# Mutating a minibinder against an HTH hxlR-type domain

A tryptophan, set in a helix beside a lysine, is the most distinctive residue of the binding site on this target, an HTH hxlR-type domain-containing protein. A 65-residue minibinder faces the site with two helices. All structures and changes in binding described here are predictions, and none is a measurement.

Target: MKLWSANVGQPVGMCPVRGVLDKISDKWSMLLVMTLATGPKRFNQLRRDVPDISQKMLTQTLRDLQRDGMVSRQVFDTKPPSVEYRLTPLGESIILPFGHLIAWANEHLPTIDQARTEFDKAA

Starting binder: MRSRSRRASREDREFFRHFVRLARKIERLLRNSRGMSRAERERLRLVREFLRLFIRLFRRYFPDA

Predicted structure:
């Protein structure tokens, strides 16, 4: 779909950097990236691994990850035909930054808790 | 606000359990890593480290989780 109305054919969309930052804040994207790190999975395998995700949300999240180049979709000639989702090299590369962020959170949780407590006392 | 309000919501507990289940799977895969490429093993080790830290953080904040 093209958002730019100039008839040049150049798409207008969300800045790729913002798209990555949104993935950091989106729990389903993060969970699916970590799940797919264990290997390629079919749609129904993902639904079994994450049973609380709706089919609509899983579909949307996979599409978003594909659009950003983090996940690829592959069709296999099986009976019936099967589709597998897998991390791309780009998708694999975000795991390390995620780990660094959570390590920071672990190191600073006591400070954050104290700050929240002091703020709440002022209310 | 008293600390009794530090119970995780049902939604947060359900989300957390997915991470715990995945962590157990990762540990099994790494124990049975014969034939796994170096790149694949390193990827799984990074996921394991993330999950261990996330689970530690969640349980520190919600001890009954």
């Amino acid at each position: 779909m093209k958002l730019w109305s100039a008839n040049v054919g150049q798409p207008v969309g969300m800045c790729p950097v913002r798209g990555v930052l949104d993935k950091i804040s989106d729990k389903w994207s993060m969970l699916l990236v970590m799940t797919l790190a264990t290997g390629p999975k079919r749609f129904n395998q993902l639904r079994r691994d994450v049973p609380d995700i709706s089919q609509k949300m899983l579909t949307q999240t996979l599409r978003d990850l594909q659009r950003d180049g983090m996940v690829s979709r592959q069709v296999f000639d099986t009976k019936p035909p099967s589709v597998e989702y897998r991390l791309t090299p780009l998708g694999e590369s975000i795991i390390l930054p995620f780990g660094h962020l959570i390590a920071w959170a672990n190191e600073h949780l006591p400070t954050i808790d104290q700050a929240r407590t002091e703020f709440d006392k002022a209310a | 606000m008293r600390s009794r309000s530090r119970r995780a919501s049902r939604e947060d507990r359900e989300f957390f359990r997915h991470f715990v289940r995945l962590a157990r799977k990762i540990e099994r895969l790494l124990r049975n890593s014969r034939g796994m490429s170096r790149a694949e093993r390193e990827r799984l080790r990074l996921v394991r480290e993330f999950l261990r830290l996330f689970i530690r953080l969640f349980r520190r904040y919600f001890p009954d989780a």

Every mutation is in the binder. Each mutant is built on, and compared with, the baseline: the best design so far.

## F15V and H18D

Problem: True or false: F15V with H18D would cost the binder some of its binding.

Solution: False; a large gain is predicted, and both mutations enter the baseline. In the binder's first helix, V15 keeps the phenylalanine's contacts with target K27 and W28 but loses L31. D18 also leaves L31, stays against the target's V50–D52 loop, and hydrogen-bonds to the backbone of D52 despite their like charges. Binder D12 and R17 gain salt bridges to target K27 and D52, respectively. Smaller side chains may let the helix settle better, though neither mutation can take the credit alone.

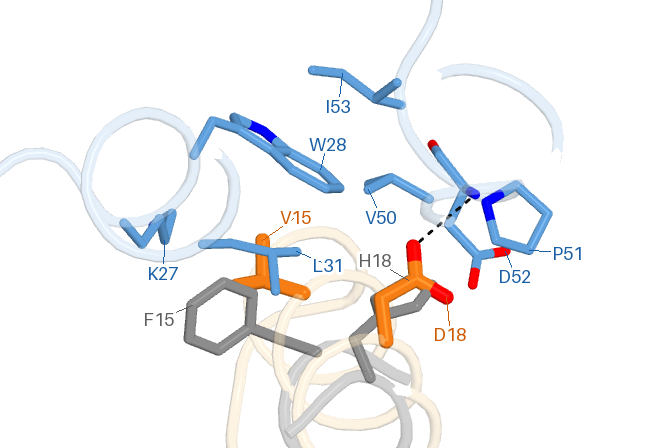
F15V and H18D near target K27, W28, L31 and V50–I53, with old side chains gray, new ones orange and target residues blue. Here and below, any dashes link polar atoms that lie close in one sampled model; the text follows the consensus of the predictions, so the two can differ.

## R60N

Problem: Could you let me know whether R60N is likely to hurt the interaction?

Solution: Yes, it is predicted to hurt badly. R60, in the second helix, hydrogen-bonds to the backbone of target N106 and lies against L109. Asparagine, probably too short to reach, holds no lasting contact. Binder R6 also loses its salt bridge to target D113.

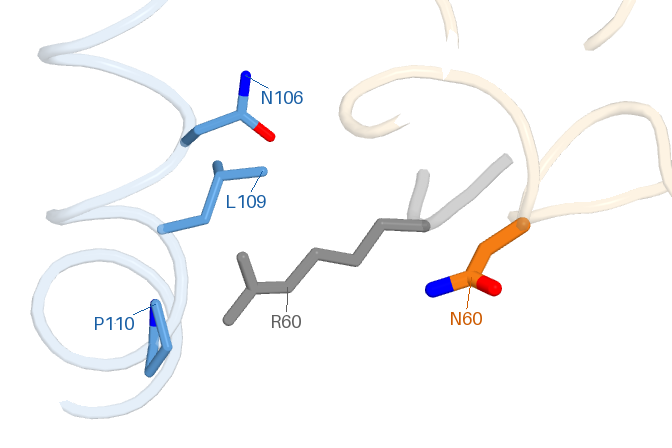
R60N with target N106, L109 and P110.

## E11Y and R21Y

Problem: Can you tell me whether binding gets worse or better with E11Y and R21Y?

Solution: Much worse, by prediction. Both lie in the first helix. Y11 still touches and hydrogen-bonds to target W28, but lacks the glutamate's salt bridge to K27. Y21 keeps the arginine's contact with target P51 and adds D49. The lost charge pair is a plausible cause, but either tyrosine could contribute.

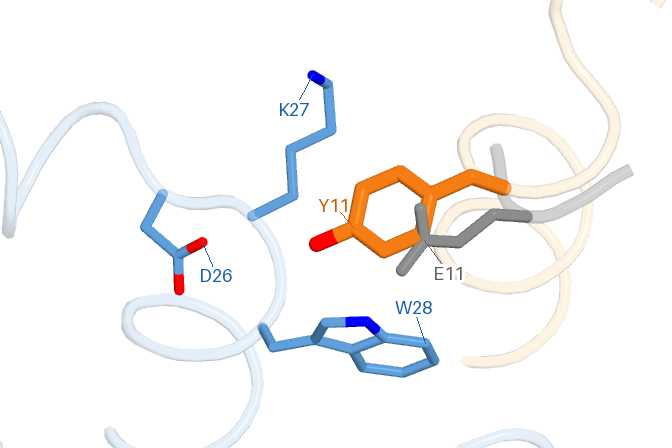
E11Y with target D26, K27 and W28.

## D18S

Problem: Would the D18S mutant bind more weakly than the baseline, or more strongly?

Solution: Far more weakly, according to the model. D18 nestles against target V50, P51 and D52, bonding to the loop's backbone. With serine, the binder cannot be placed reliably, so its new contacts are unknown. Small size alone seems insufficient here; aspartate's reach and hydrogen bonding may matter.

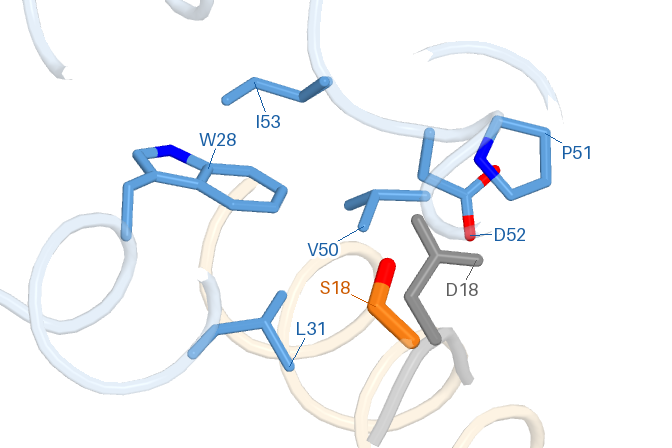
D18S with target W28, L31 and V50–I53.

## V15L

Problem: True or false: V15L would cost the binder some of its binding.

Solution: True, and the predicted loss is large. Leucine keeps valine's contacts with target K27 and W28 and reaches L31, as the original phenylalanine did. Binder R6 and E14 now sit near like charges, target R116 and D52 respectively. Extra bulk may shift the helix, costing more than the added contact returns.

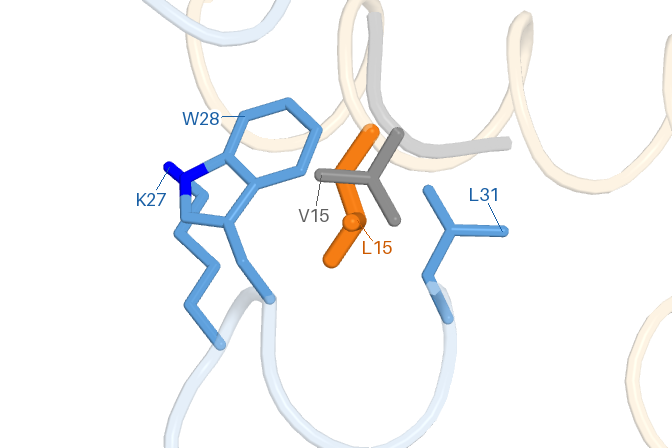
V15L with target K27, W28 and L31.

## R60Q

Problem: Is R60Q likely to hurt the interaction with the target?

Solution: Yes, a steep drop is expected. Glutamine is longer than asparagine, yet it too loses arginine's hold on target N106 and L109. Binder F50 also slides from target F98 and I102 toward I95 and L96. Together, these mutants suggest that arginine's length and charged, hydrogen-bonding tip help position the second helix.

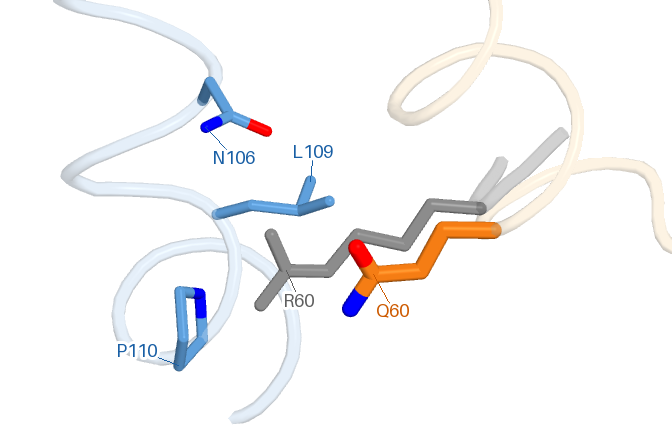
R60Q with target N106, L109 and P110.

## F19M and R21S

Problem: Does binding get worse or better with F19M and R21S?

Solution: Considerably worse, the prediction says. In the first helix, F19 covers target M30 and L31, whereas methionine touches only L31. Serine gives up R21's contact with target P51. New contacts from binder I26 and L51 apparently cannot compensate. Both mutations reduce packing, so the blame cannot be divided.

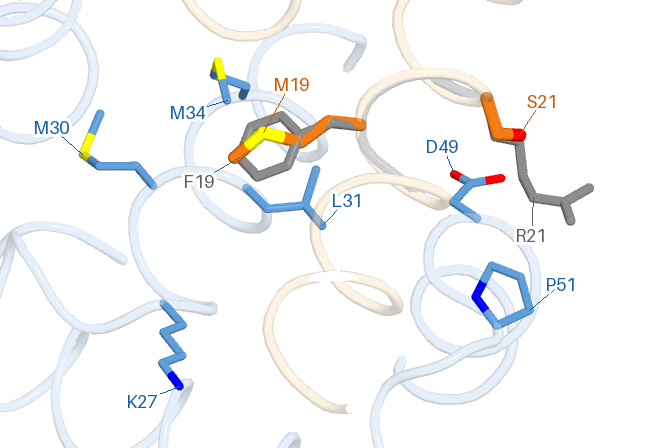
F19M and R21S with target K27, M30, L31, M34, D49 and P51.

## F50S

Problem: Would the F50S mutant bind more weakly than the baseline, or more strongly?

Solution: More weakly, in the model. From the second helix, F50 fills a hydrophobic patch formed by target M30, M34, F98, G99 and I102. Serine only grazes M34, I95, G99 and I102. A small polar side chain probably leaves this surface underfilled.

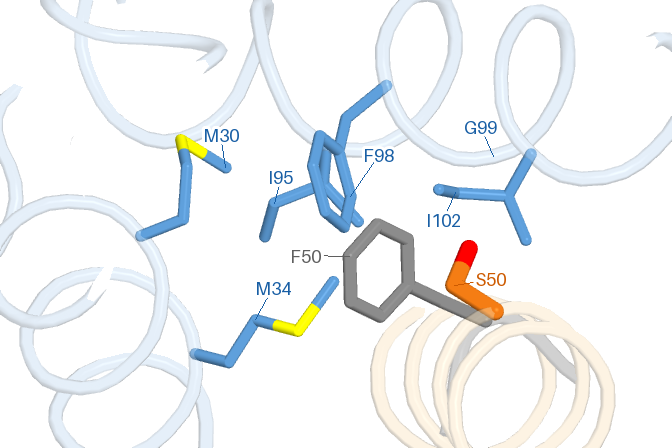
F50S with target M30, M34, I95, F98, G99 and I102.

## E11A

Problem: True or false: E11A would cost the binder some of its binding.

Solution: True; predicted binding falls sharply. Glutamate packs against target K27 and W28, pairing with the lysine's charge and hydrogen-bonding to the tryptophan. Alanine merely brushes K27. Since the tyrosine mutant keeps the bond to W28 and also fares poorly, the acidic group itself appears valuable.

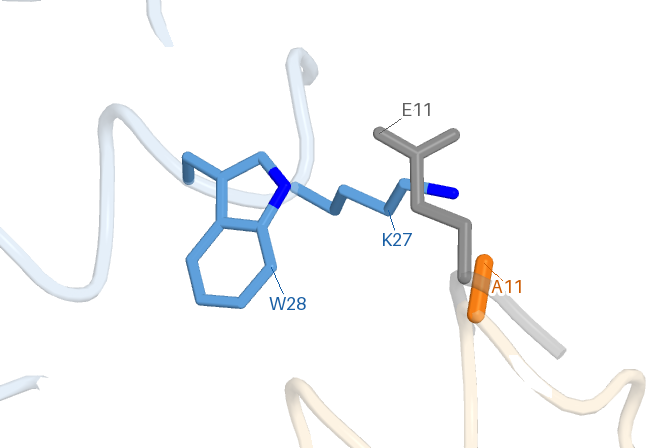
E11A with target K27 and W28.

## L53S

Problem: Could you tell me whether L53S is likely to hurt the interaction?

Solution: No, it is predicted to help, and it joins the baseline. In the second helix, serine trades leucine's contact with target A103 for one with I102, while the backbone hydrogen bond to N106 persists. Binder L22 also gains contact with target L31. Trimming the side chain may let the helices sit more snugly.

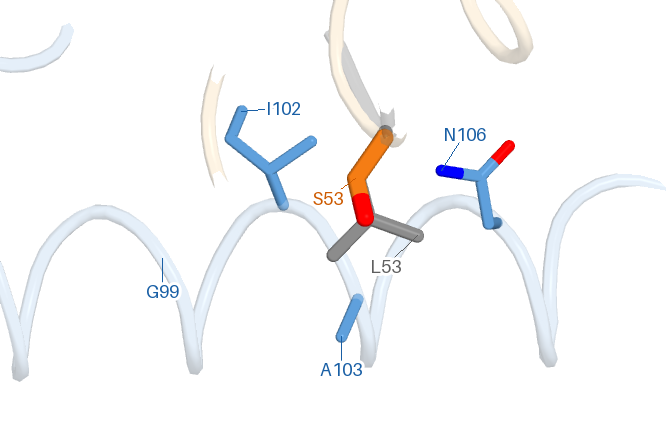
L53S with target G99, I102, A103 and N106.

## K25R

Problem: Does binding get worse or better with K25R?

Solution: Neither, by prediction, so the baseline keeps lysine. Both residues form a salt bridge from the first helix to target D49. Arginine adds packing there and avoids the like charge of target K41, but binder L22 and Y61 lose contacts with target L31 and R116. Either positive side chain seems to serve.

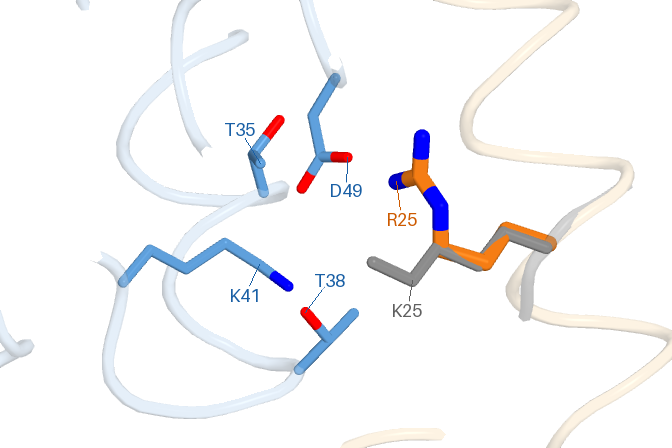
K25R with target T35, T38, K41 and D49.

## E14L and S53D

Problem: Would the mutant with E14L and S53D bind more weakly than the baseline, or more strongly?

Solution: Neither; the predictions are roughly equal, and the baseline stands. In the first helix, L14 rests on target D52 just as glutamate does. D53 loses serine's contact with target I102 but keeps the backbone hydrogen bond to N106, which needs no particular side chain. Both positions look tolerant, unless opposing effects cancel.

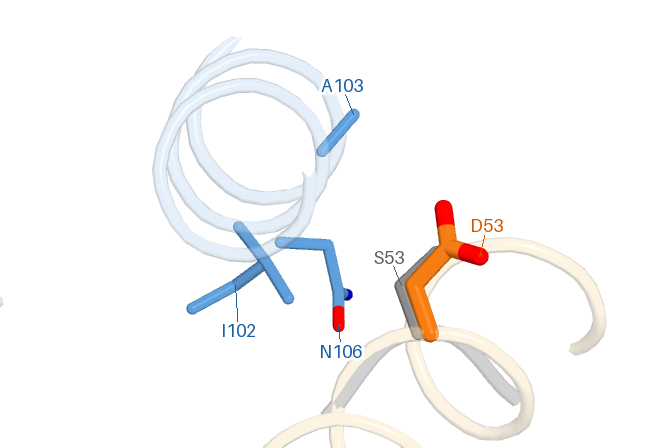
S53D with target I102, A103 and N106.

## R43D

Problem: True or false: R43D would cost the binder some of its binding.

Solution: True, with a heavy predicted loss. R43, early in the second helix, forms a salt bridge with target E92, hydrogen-bonds to the backbone of A37 and touches I95. The mutant has no dependable modelled placement. Aspartate cannot donate that hydrogen bond and would probably repel E92.

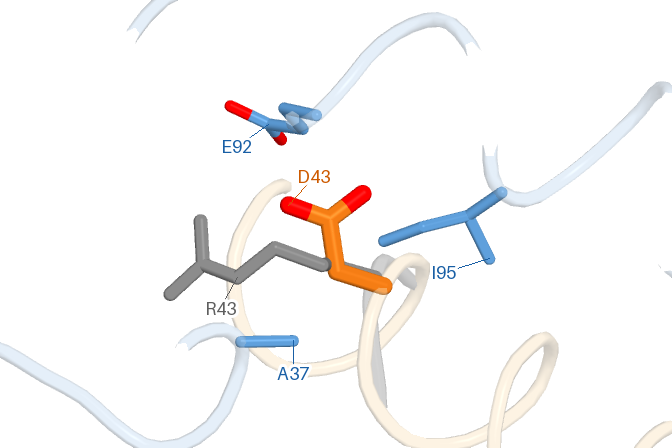
R43D, laid onto the earlier design's pose, with target A37, E92 and I95.

## L22I

Problem: Is L22I likely to hurt the interaction with the target?

Solution: Yes, the model expects it to. From the first helix, leucine contacts target L31, M34 and T35. Isoleucine keeps T35 but exchanges the two hydrophobic partners for D49, and binder L46 loses target L96. The two side chains are the same size, so branching nearer the backbone presumably spoils the fit.

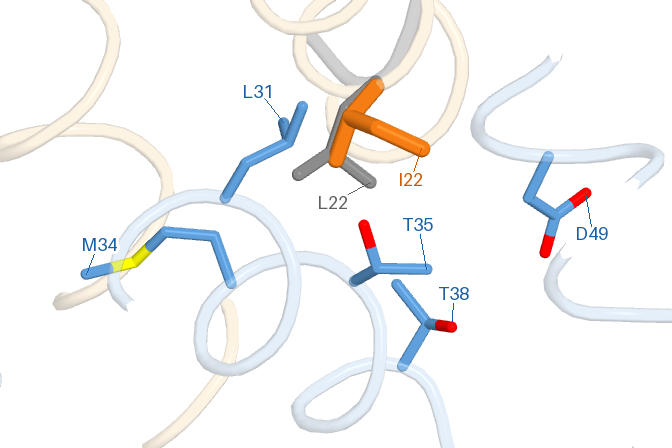
L22I with target L31, M34, T35, T38 and D49.

## F50R and F54W

Problem: Can you tell me whether binding gets worse or better with F50R and F54W?

Solution: Far worse, as computed. F50 occupies the target's hydrophobic patch, and F54, one turn along, touches target I102. The mutant yields no trustworthy arrangement of the complex. Arginine would put a charge among nonpolar residues and tryptophan may crowd them, but their effects cannot be separated.

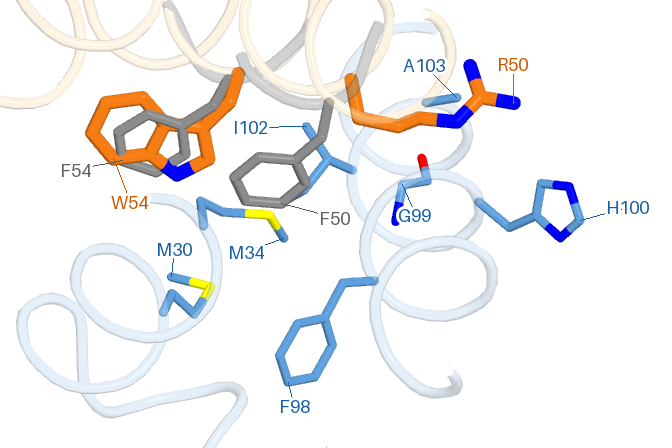
F50R and F54W, laid onto the earlier design's pose, with target M30, M34 and F98–A103.

## D18Y and F50M

Problem: Would the mutant with D18Y and F50M bind more weakly than the baseline, or more strongly?

Solution: Much more weakly, by prediction. Both D18's grip on the target's V50–D52 loop and F50's packing in the hydrophobic patch are altered, and the binder's position becomes uncertain. Tyrosine may be too bulky for the loop, and methionine lacks a ring's broad face. Either could be responsible.

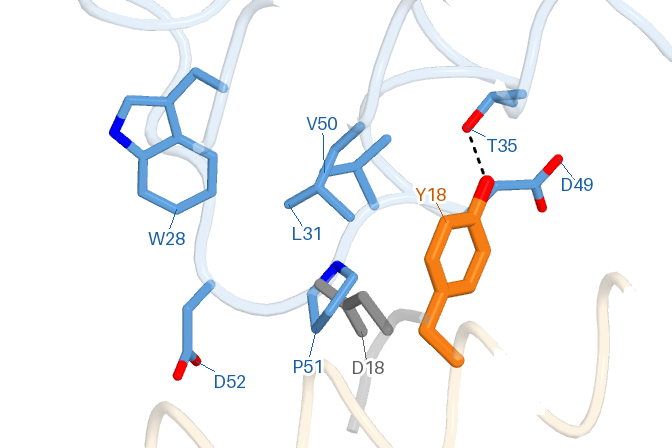
D18Y with target W28, L31, T35 and D49–D52.

## F54Y

Problem: True or false: F54Y would cost the binder some of its binding.

Solution: False; it is predicted to gain binding and becomes the baseline. The ring, in the second helix, moves from target I102 to M30. The added hydroxyl shows no hydrogen bond to the target, and binder L22, L57 and Y61 lose contacts with target L31, L109 and R116, respectively. The contacts do not readily explain the gain.

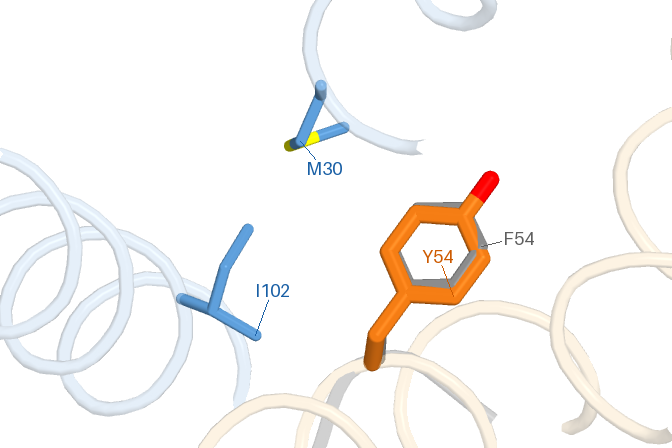
F54Y with target M30 and I102.

## What the target wants from a binder

The best design carries F15V, H18D, L53S and F54Y. It is predicted to bind far better than the starting binder, with a confidently modelled interface.

Final binder: MRSRSRRASREDREVFRDFVRLARKIERLLRNSRGMSRAERERLRLVREFLRSYIRLFRRYFPDA

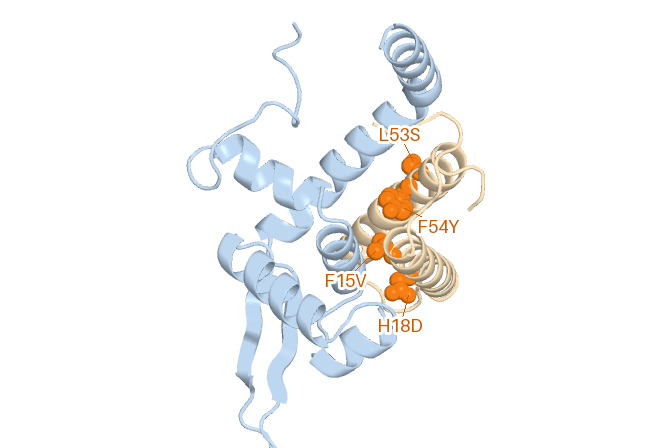
The final complex, with the target pale blue, the binder pale orange and side chains that differ from the start as orange spheres.

At the core, the predictions favor hydrophobic side chains of the right shape: binder F50 against target M30, M34, F98, G99 and I102, and binder L22 against M34 and T35. Tyrosine is preferred to phenylalanine at binder position 54. Binder F19 on target M30 and L31, and R21 on P51, also look worth keeping, though neither is tested alone.

Around that core, they favor specific polar partners: binder E11 beside target K27 and W28, D18 against the V50–D52 loop, R43 reaching E92 and A37, and R60 bonding to N106. Compact residues suit binder positions 15 and 53, with valine at the first and serine, or perhaps aspartate, at the second. Position 25 accepts lysine or arginine opposite target D49.

The predictions argue against shortening E11 or R60, reversing the charge of R43, replacing D18 with serine, swapping L22 for isoleucine, or putting a small polar residue in place of F50. They also discourage extra bulk at position 15, even when it touches more of the target.